Student: The target is the energy transducer TonB from Prevotella histicola: MPSYRGGYTTFLHDFSTNFQYSNQIDNNIQTNIVVQYVINKKGRLVGARIFNKEDKDLSCFDKAVLEALEKVQNWTPGEYHHKKVNVIIKQTIQIDMH

The starting antibody Fv, with heavy (HC) and light (LC) chains each numbered sequentially, is: VH: EVQLLESGGGLVQPGGSLRLSCAASGITLSSGLKMYWVRQAPGKGLEWIGSIYLGEDSETYYADSAKGRFTISRDNSKNTLYLQMNSLRAEDTAVYYCARSTSRTPGGLDLWGQGTLVTVSS VL: DIQMTQSPSSLSASVGDRVTITCQASESINSLFLAWYQQKPGKAPKLLIYRASNLESGVPSRFSGSGSGTDFTLTISSLQPEDFATYYCQQRLIFADSPVTFGGGTKVEIK

The predicted pose of the binder on its target:
């Protein structure tokens, strides 16, 4: 499995510090956001999306979440039988904009 | 007029319990609010104690100093937030404030009550 | 937890002076959740600045906030007698369970 340098707590901190959201009103703000992305065999986070949501349906808040994820690149690639592989990650992030 | 009013403070011995109330008027304690308890020891700064997100299933969060001893709850029929404090210690002596935040001021507490004093002394 | 260090802990200044109060985070934080408060003796705190730089409604325009990363400032451009108070910064990260931390406070006294 891929790992984030410094561990999961460091990943969350880096995500938090890279999150930028300036729009005042967005009716689609959610406390539980399910994201899906790939850590490729070069250790880069790519292909970030909101699970079960098409690009045309993304809110400004959704886009801010994905943009923050794309800035968080301190990953090591996953390995299988001593070879680097692409790994899909799906996770829930609980964001509180209150 | 929008107000928060704390009550239930007083003198209590170490190991004792108190329940503080925060009555809201001019606003409904409903979805889209996060409510906070913040305390201030005499002559000291502000300390976050805990929070409650007012959703369908209320979620509560606590500072390490409060975990296991303090419980935040609400009664929607009375438009009131509570702080149940158990196993009180001298260092819990403080003015206790309730406050709120909304998505307009993320993490910023734009409405505060006037505070209620809790004194823990033998 | 992220610690917030305010400087100075107290200061004295004359009416009309420019006053700058600083707040330094132990780690980089998100300015979106950075707030400043004014507290007068015997009163609850009052929100002055949210999102590091946005002035709360009803707050005089002589107050301003700036900064990002670890370093944030509150500035009073022309100190007035009613600005005698203690000022606090405050932050949290974006998550529902993120701890809220306040700075230690800066007491401003008018000469």
């Amino acid at each position: 499995m891929p790992s984030y340098r410094g561990g999961y707590t460091t990943f969350l901190h880096d995500f938090s510090t890279n999150f930028q959201y300036s729009n005042q009103i967005d009716n689609n703000i959610q406390t539980n956001i399910v994201v899906q992305y790939v850590i490729n065999k070069k250790g880069r986070l790519v292909g970030a999306r909101i699970f079960n949501k098409e690009d045309k349906d993304l809110s400004c808040f959704d886009k801010a979440v994905l943009e923050a994820l794309e800035k968080v690149q301190n990953w090591t690639p996953g390995e299988y039988h001593h070879k680097k592989v692409n790994v899909i990650i799906k996770q829930t992030i609980q964001i509180d904009m209150h | 007029e929008v107000q928060l009013l704390e009550s239930g403070g007083g003198l209590v011995q170490p190991g004792g319990s108190l329940r503080l109330s925060c009555a809201a008027s001019g606003i409904t304690l409903s979805s889209g609010l996060k409510m906070y308890w913040v305390r201030q020891a005499p002559g000291k700064g502000l300390e976050w104690i805990g929070s409650i997100y007012l959703g369908e299933d209320s979620e509560t969060y606590y500072a390490d100093s409060a975990k296991g001893r303090f419980t935040i709850s609400r009664d929607n029929s009375k438009n009131t937030l509570y702080l149940q404090m158990n196993s009180l210690r001298a260092e819990d002596t403080a003015v206790y404030y309730c406050a709120r935040s909304t998505s307009r001021t993320p993490g910023g507490l734009d409405l505060w009550g006037q505070g209620t004093l809790v004194t823990v002394s033998s | 937890d992220i610690q917030m260090t305010q400087s100075p802990s107290s200061l004295s200044a004359s009416v009309g002076d420019r006053v700058t109060i600083t707040c330094q985070a132990s780690e980089s934080i998100n300015s979106l959740f950075l707030a400043w408060y004014q507290q007068k003796p015997g009163k609850a705190p009052k929100l002055l600045i949210y999102r590091a730089s946005n002035l709360e409604s009803g707050v005089p325009s002589r107050f301003s906030g700036s900064g990002s990363g670890t370093d944030f400032t509150l500035t009073i451009s022309s100190l007035q007698p009613e600005d005698f108070a203690t000022y606090y910064c405050q932050q949290r990260l974006i998550f529902a369970d993120s701890p809220v931390t306040f700075g230690g406070g800066t007491k401003v006294e008018i000469k």

Tutor: All structures and binding outcomes here are computed predictions, not measurements.

Student: What does HC Ser58Gly do? This CDR-H2 serine has no steady target contact.

Tutor: It is predicted to be tolerated, with no gain. Glycine makes no lasting contact either, so the parent sequence stays.

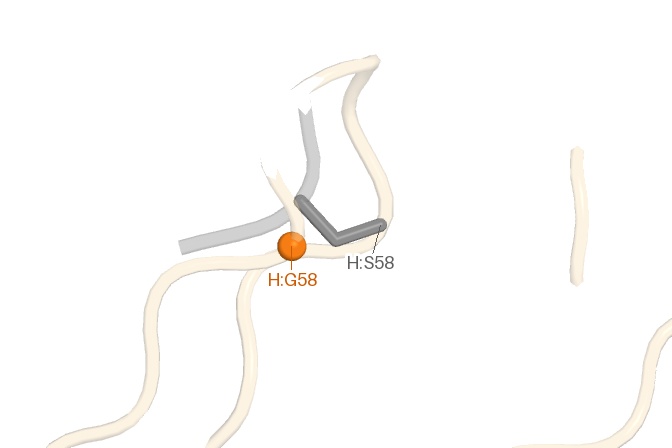
HC Ser58Gly, with no target residue close enough to draw; close-ups show old side chains gray, new ones orange and target residues blue. Dashes in these pictures mark polar contacts in a single prediction; the text goes by what most predictions agree on, which may be fewer bonds.

Student: In CDR-L1, LC Phe33 rests against target Met97. What about Phe33Lys?

Tutor: Predicted binding is unchanged, and we keep phenylalanine. Lysine hydrogen-bonds to the backbone of target Asp96 and His98, but HC Ser101, HC Pro106 and LC Arg92 each lose a contact, perhaps cancelling the benefit.

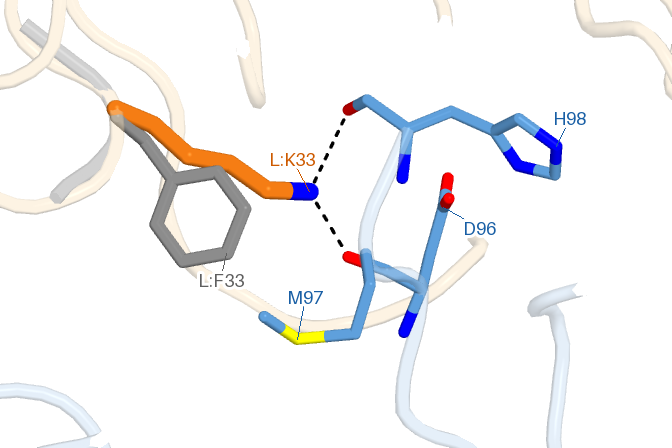
LC Phe33Lys with target Asp96, Met97 and His98.

Student: And LC Leu93Phe, where the CDR-L3 leucine touches target His13 and Ser16?

Tutor: It ties with the parent sequence in silico and is not adopted. Of those helix residues, the ring keeps only His13, so its bulk reaches nothing new.

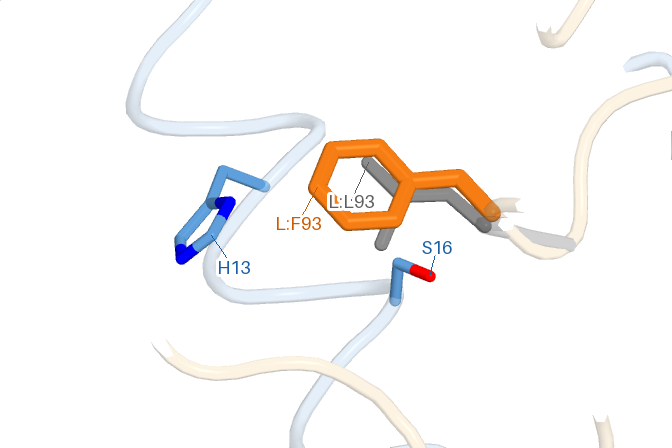
LC Leu93Phe with target His13 and Ser16.

Student: What of HC Tyr53Trp/LC Asn30Met? The tyrosine lies against target His98, and the asparagine hydrogen-bonds to the backbone of target Ser16 and Phe19.

Tutor: The predicted loss is large, with no reliable pose. Methionine cannot reproduce those hydrogen bonds and tryptophan may crowd its site, but either substitution could be responsible.

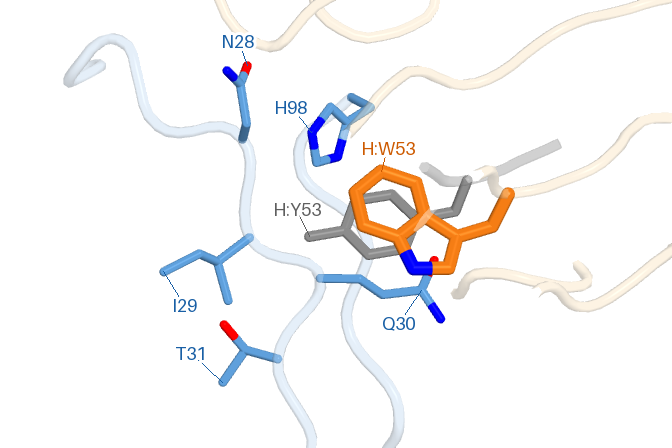
HC Tyr53Trp with target Asn28, Ile29, Gln30, Thr31 and His98.

Student: LC Leu32 nestles against target Phe19 and Met97. How does Leu32Gln fare?

Tutor: It outperforms in silico and becomes the parent sequence. Glutamine hydrogen-bonds to the backbone of target Phe19 and Tyr21 and leans on Gln20. Its amide plausibly helps here by pairing with exposed loop backbone.

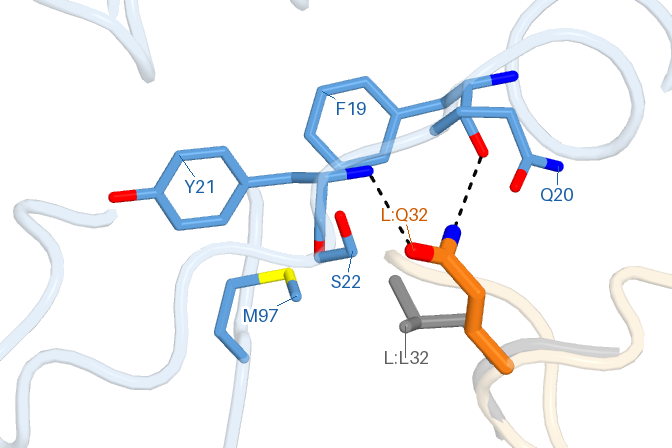
LC Leu32Gln with target Phe19, Gln20, Tyr21, Ser22 and Met97.

Student: Take HC Thr102Ser/LC Phe95Asn. The threonine grazes target Met97 and His98, while the phenylalanine sits among target Leu12, Phe15, Ser16 and Ile93.

Tutor: This variant is predicted to weaken binding and is dropped. Serine only skims target Asn28 and His98, and asparagine skims Gln94 and Asp96. LC Arg92 also loses its salt bridge to target Asp96. Vacating the hydrophobic patch is the likelier cause, though the substitutions are not separated.

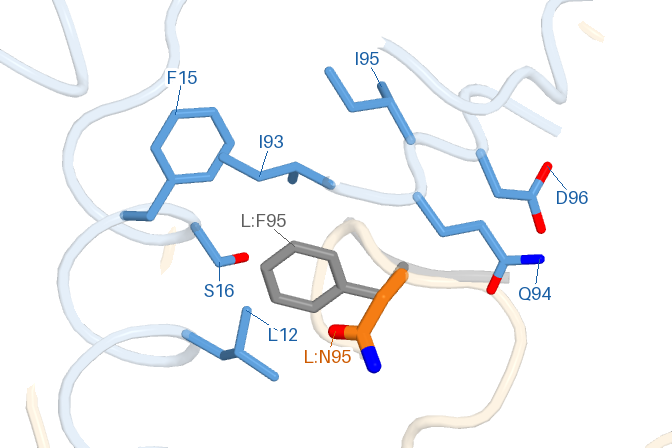
LC Phe95Asn with target Leu12, Phe15, Ser16 and Ile93 through Asp96.

Student: What about LC Ile94Val? Isoleucine contacts target Phe15, Ser16, Phe19 and Ile95, and its backbone bonds to Ser16 and Asp96.

Tutor: The prediction hardly moves, so isoleucine stays. Valine, one carbon shorter, gives up only target Ile95, apparently at little cost.

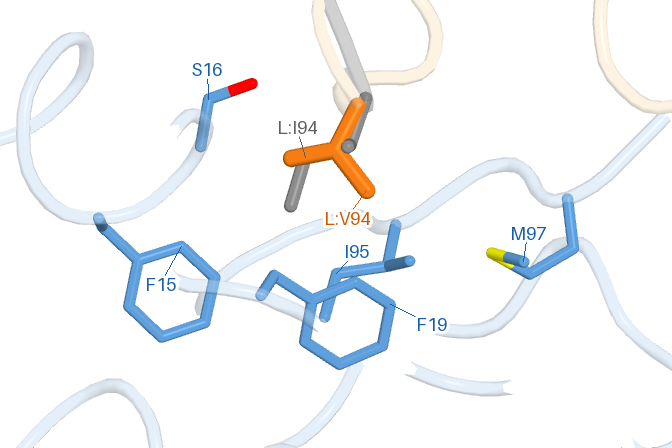
LC Ile94Val with target Phe15, Ser16, Phe19, Ile95 and Met97.

Student: And HC Tyr53Leu/LC Leu93Trp, replacing the residues against target His98 and target His13 and Ser16, respectively?

Tutor: That brings a predicted gain, and both enter the parent sequence. Leucine still meets His98, while tryptophan spans target Thr9, Leu12, His13 and Ser16. HC Ser103 adds a hydrogen bond to target Asn27. The broad indole may help by covering helix that phenylalanine missed, but neither substitution can be credited alone.

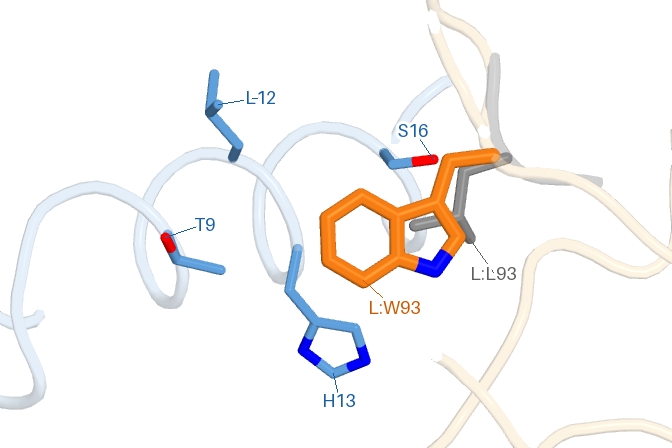
LC Leu93Trp with target Thr9, Leu12, His13 and Ser16.

Student: In CDR-H3, HC Ser101 hydrogen-bonds to the backbone of target His98. What happens with Ser101Gly?

Tutor: It is neutral in silico, and serine stays. Glycine scarcely reaches His98, and HC Gly107 loses its bond there, but HC Gly32 and Tyr36 form new ones, which may compensate.

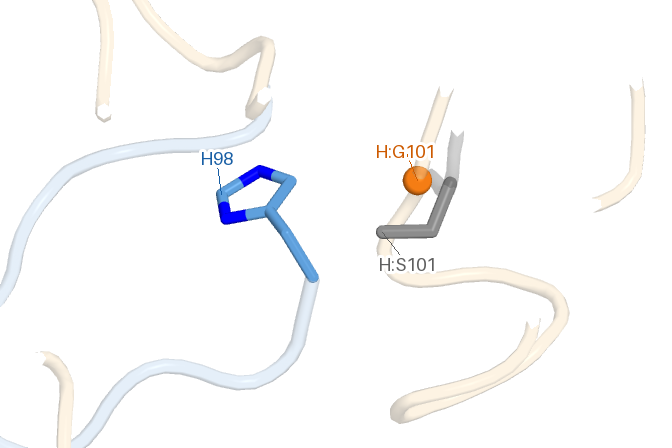
HC Ser101Gly with target His98.

Student: HC Gly107 pairs backbone to backbone with target His98. How about Gly107Tyr?

Tutor: It is predicted to be severely damaging, and no dependable pose emerges. There may be no room for a ring, or the loop may need glycine's flexibility.

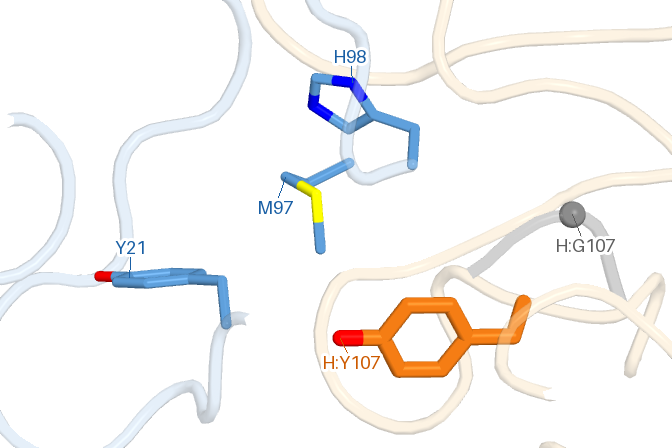
HC Gly107Tyr laid onto the parent sequence's pose, with target Tyr21, Met97 and His98.

Student: What does LC Ile94Val do in the current parent sequence, where isoleucine has the same contacts as before?

Tutor: Here it is predicted to be advantageous and is carried forward. Valine again keeps both backbone bonds and loses target Ile95, while HC Ser103 lets go of target Asn27. These contacts do not explain the gain, though neighboring LC Trp93 could matter.

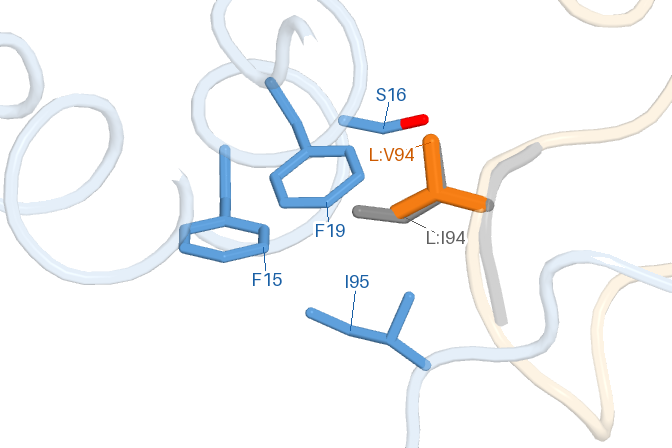
LC Ile94Val with target Phe15, Ser16, Phe19 and Ile95.

Student: Consider HC Lys34Tyr/LC Phe95Thr. The CDR-H1 lysine forms a salt bridge with target Asp96, and the phenylalanine fills the patch around target Leu12, Phe15 and Ile93.

Tutor: The pair underperforms heavily in silico, leaving no trustworthy pose. Tyrosine lacks the positive charge and threonine the large nonpolar surface, so either or both could be to blame.

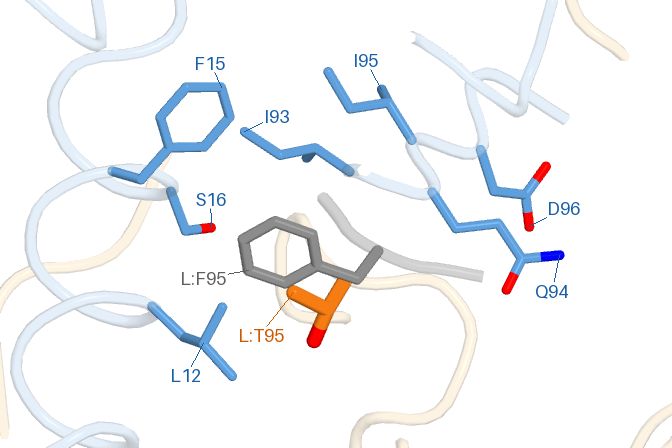
LC Phe95Thr laid onto the parent sequence's pose, with target Leu12, Phe15, Ser16 and Ile93 through Asp96.

Student: What about HC Ser101Gly/LC Gln32Ile? Serine bonds to the backbone of target His98, and glutamine to that of target Phe19 and Tyr21.

Tutor: A predicted loss rules it out. Glycine only brushes His98, and isoleucine touches target Phe19 and Gln20 without hydrogen bonds. Since Ser101Gly was tolerated earlier, suspicion falls on isoleucine.

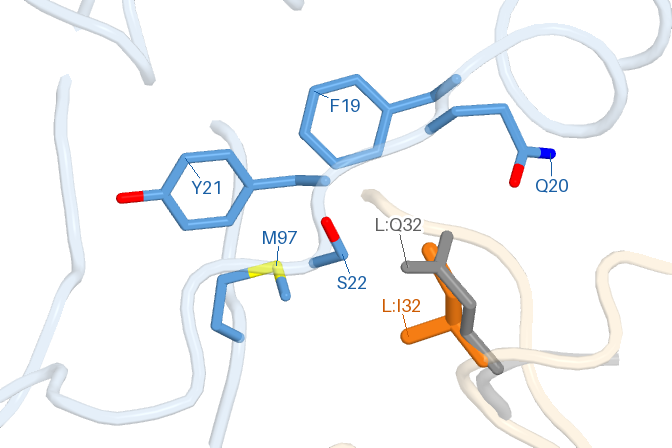
LC Gln32Ile with target Phe19 through Ser22 and Met97.

Student: And HC Ser101Gly alone in this parent sequence, removing that bond to target His98?

Tutor: Predicted binding holds level, and serine remains. HC Gly32 and Tyr36 again bond to His98. This points to LC Gln32Ile as the source of the previous loss.

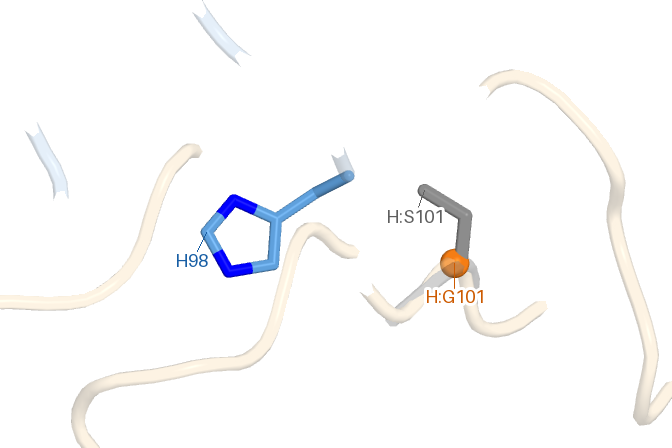
HC Ser101Gly with target His98.

Student: How does HC Gly32Asp/LC Gln32Leu compare? Glycine just grazes target His98, and glutamine holds the backbone of target Phe19 and Tyr21.

Tutor: It is predicted to be tolerated, without displacing the parent sequence. Aspartate also grazes His98, and leucine returns to target Phe19 and Met97. Glutamine's bonds therefore seem dispensable here, unless aspartate masks a loss. Leucine reaches Met97 where isoleucine does not, which may explain their difference.

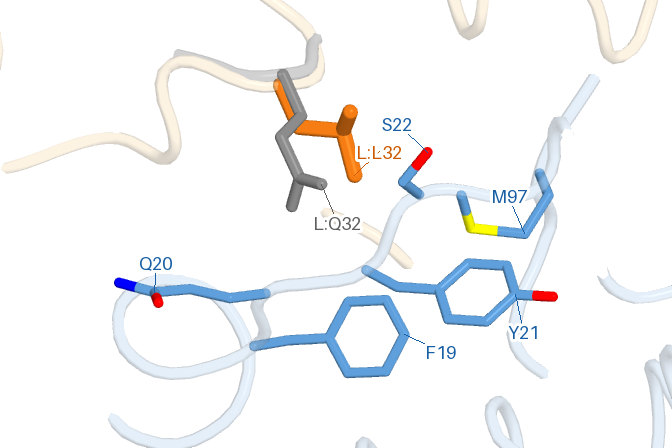
LC Gln32Leu with target Phe19 through Ser22 and Met97.

Student: Which design is best overall?

Tutor: The one carrying HC Tyr53Leu and LC Leu32Gln/Leu93Trp/Ile94Val. It far outperforms the start in silico, although confidence in its modelled interface is moderate: VH: EVQLLESGGGLVQPGGSLRLSCAASGITLSSGLKMYWVRQAPGKGLEWIGSILLGEDSETYYADSAKGRFTISRDNSKNTLYLQMNSLRAEDTAVYYCARSTSRTPGGLDLWGQGTLVTVSS VL: DIQMTQSPSSLSASVGDRVTITCQASESINSQFLAWYQQKPGKAPKLLIYRASNLESGVPSRFSGSGSGTDFTLTISSLQPEDFATYYCQQRWVFADSPVTFGGGTKVEIK

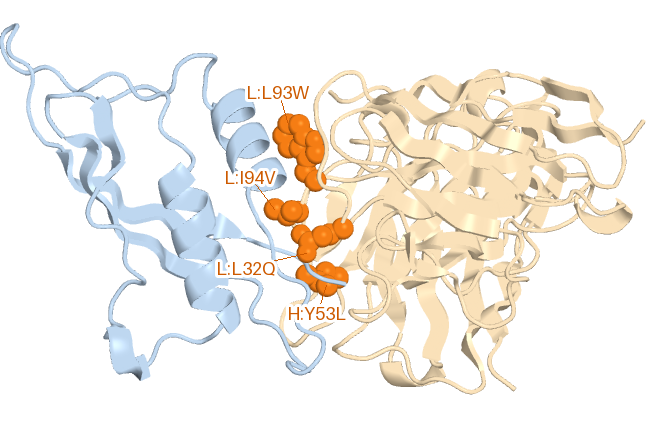
The final complex, target pale blue and binder pale orange, with side chains that differ from the start as orange spheres.

Student: What does this target want from a binder?

Tutor: The predictions favor nonpolar CDR-L3 side chains along the target's Thr9 to Ser16 helix: broad Trp93, compact Val94 and aromatic Phe95. The backbones of LC Val94 and Ala96 pair with target Asp96 and Gln94.

Around that core, they favor positive HC Lys34 and LC Arg92 at target Asp96, and the amides of LC Asn30 and Gln32 against the backbone from target Ser16 to Tyr21. Target His98 is best met by HC Gly107, with leucine suitable at HC 53, while HC 58 and 101 tolerate glycine.

Avoid a bulky ring at HC 107 and isoleucine at LC 32. Be wary, too, of small polar residues at LC 95 and of giving up HC Lys34 or LC Asn30, though those predicted losses all come from paired substitutions.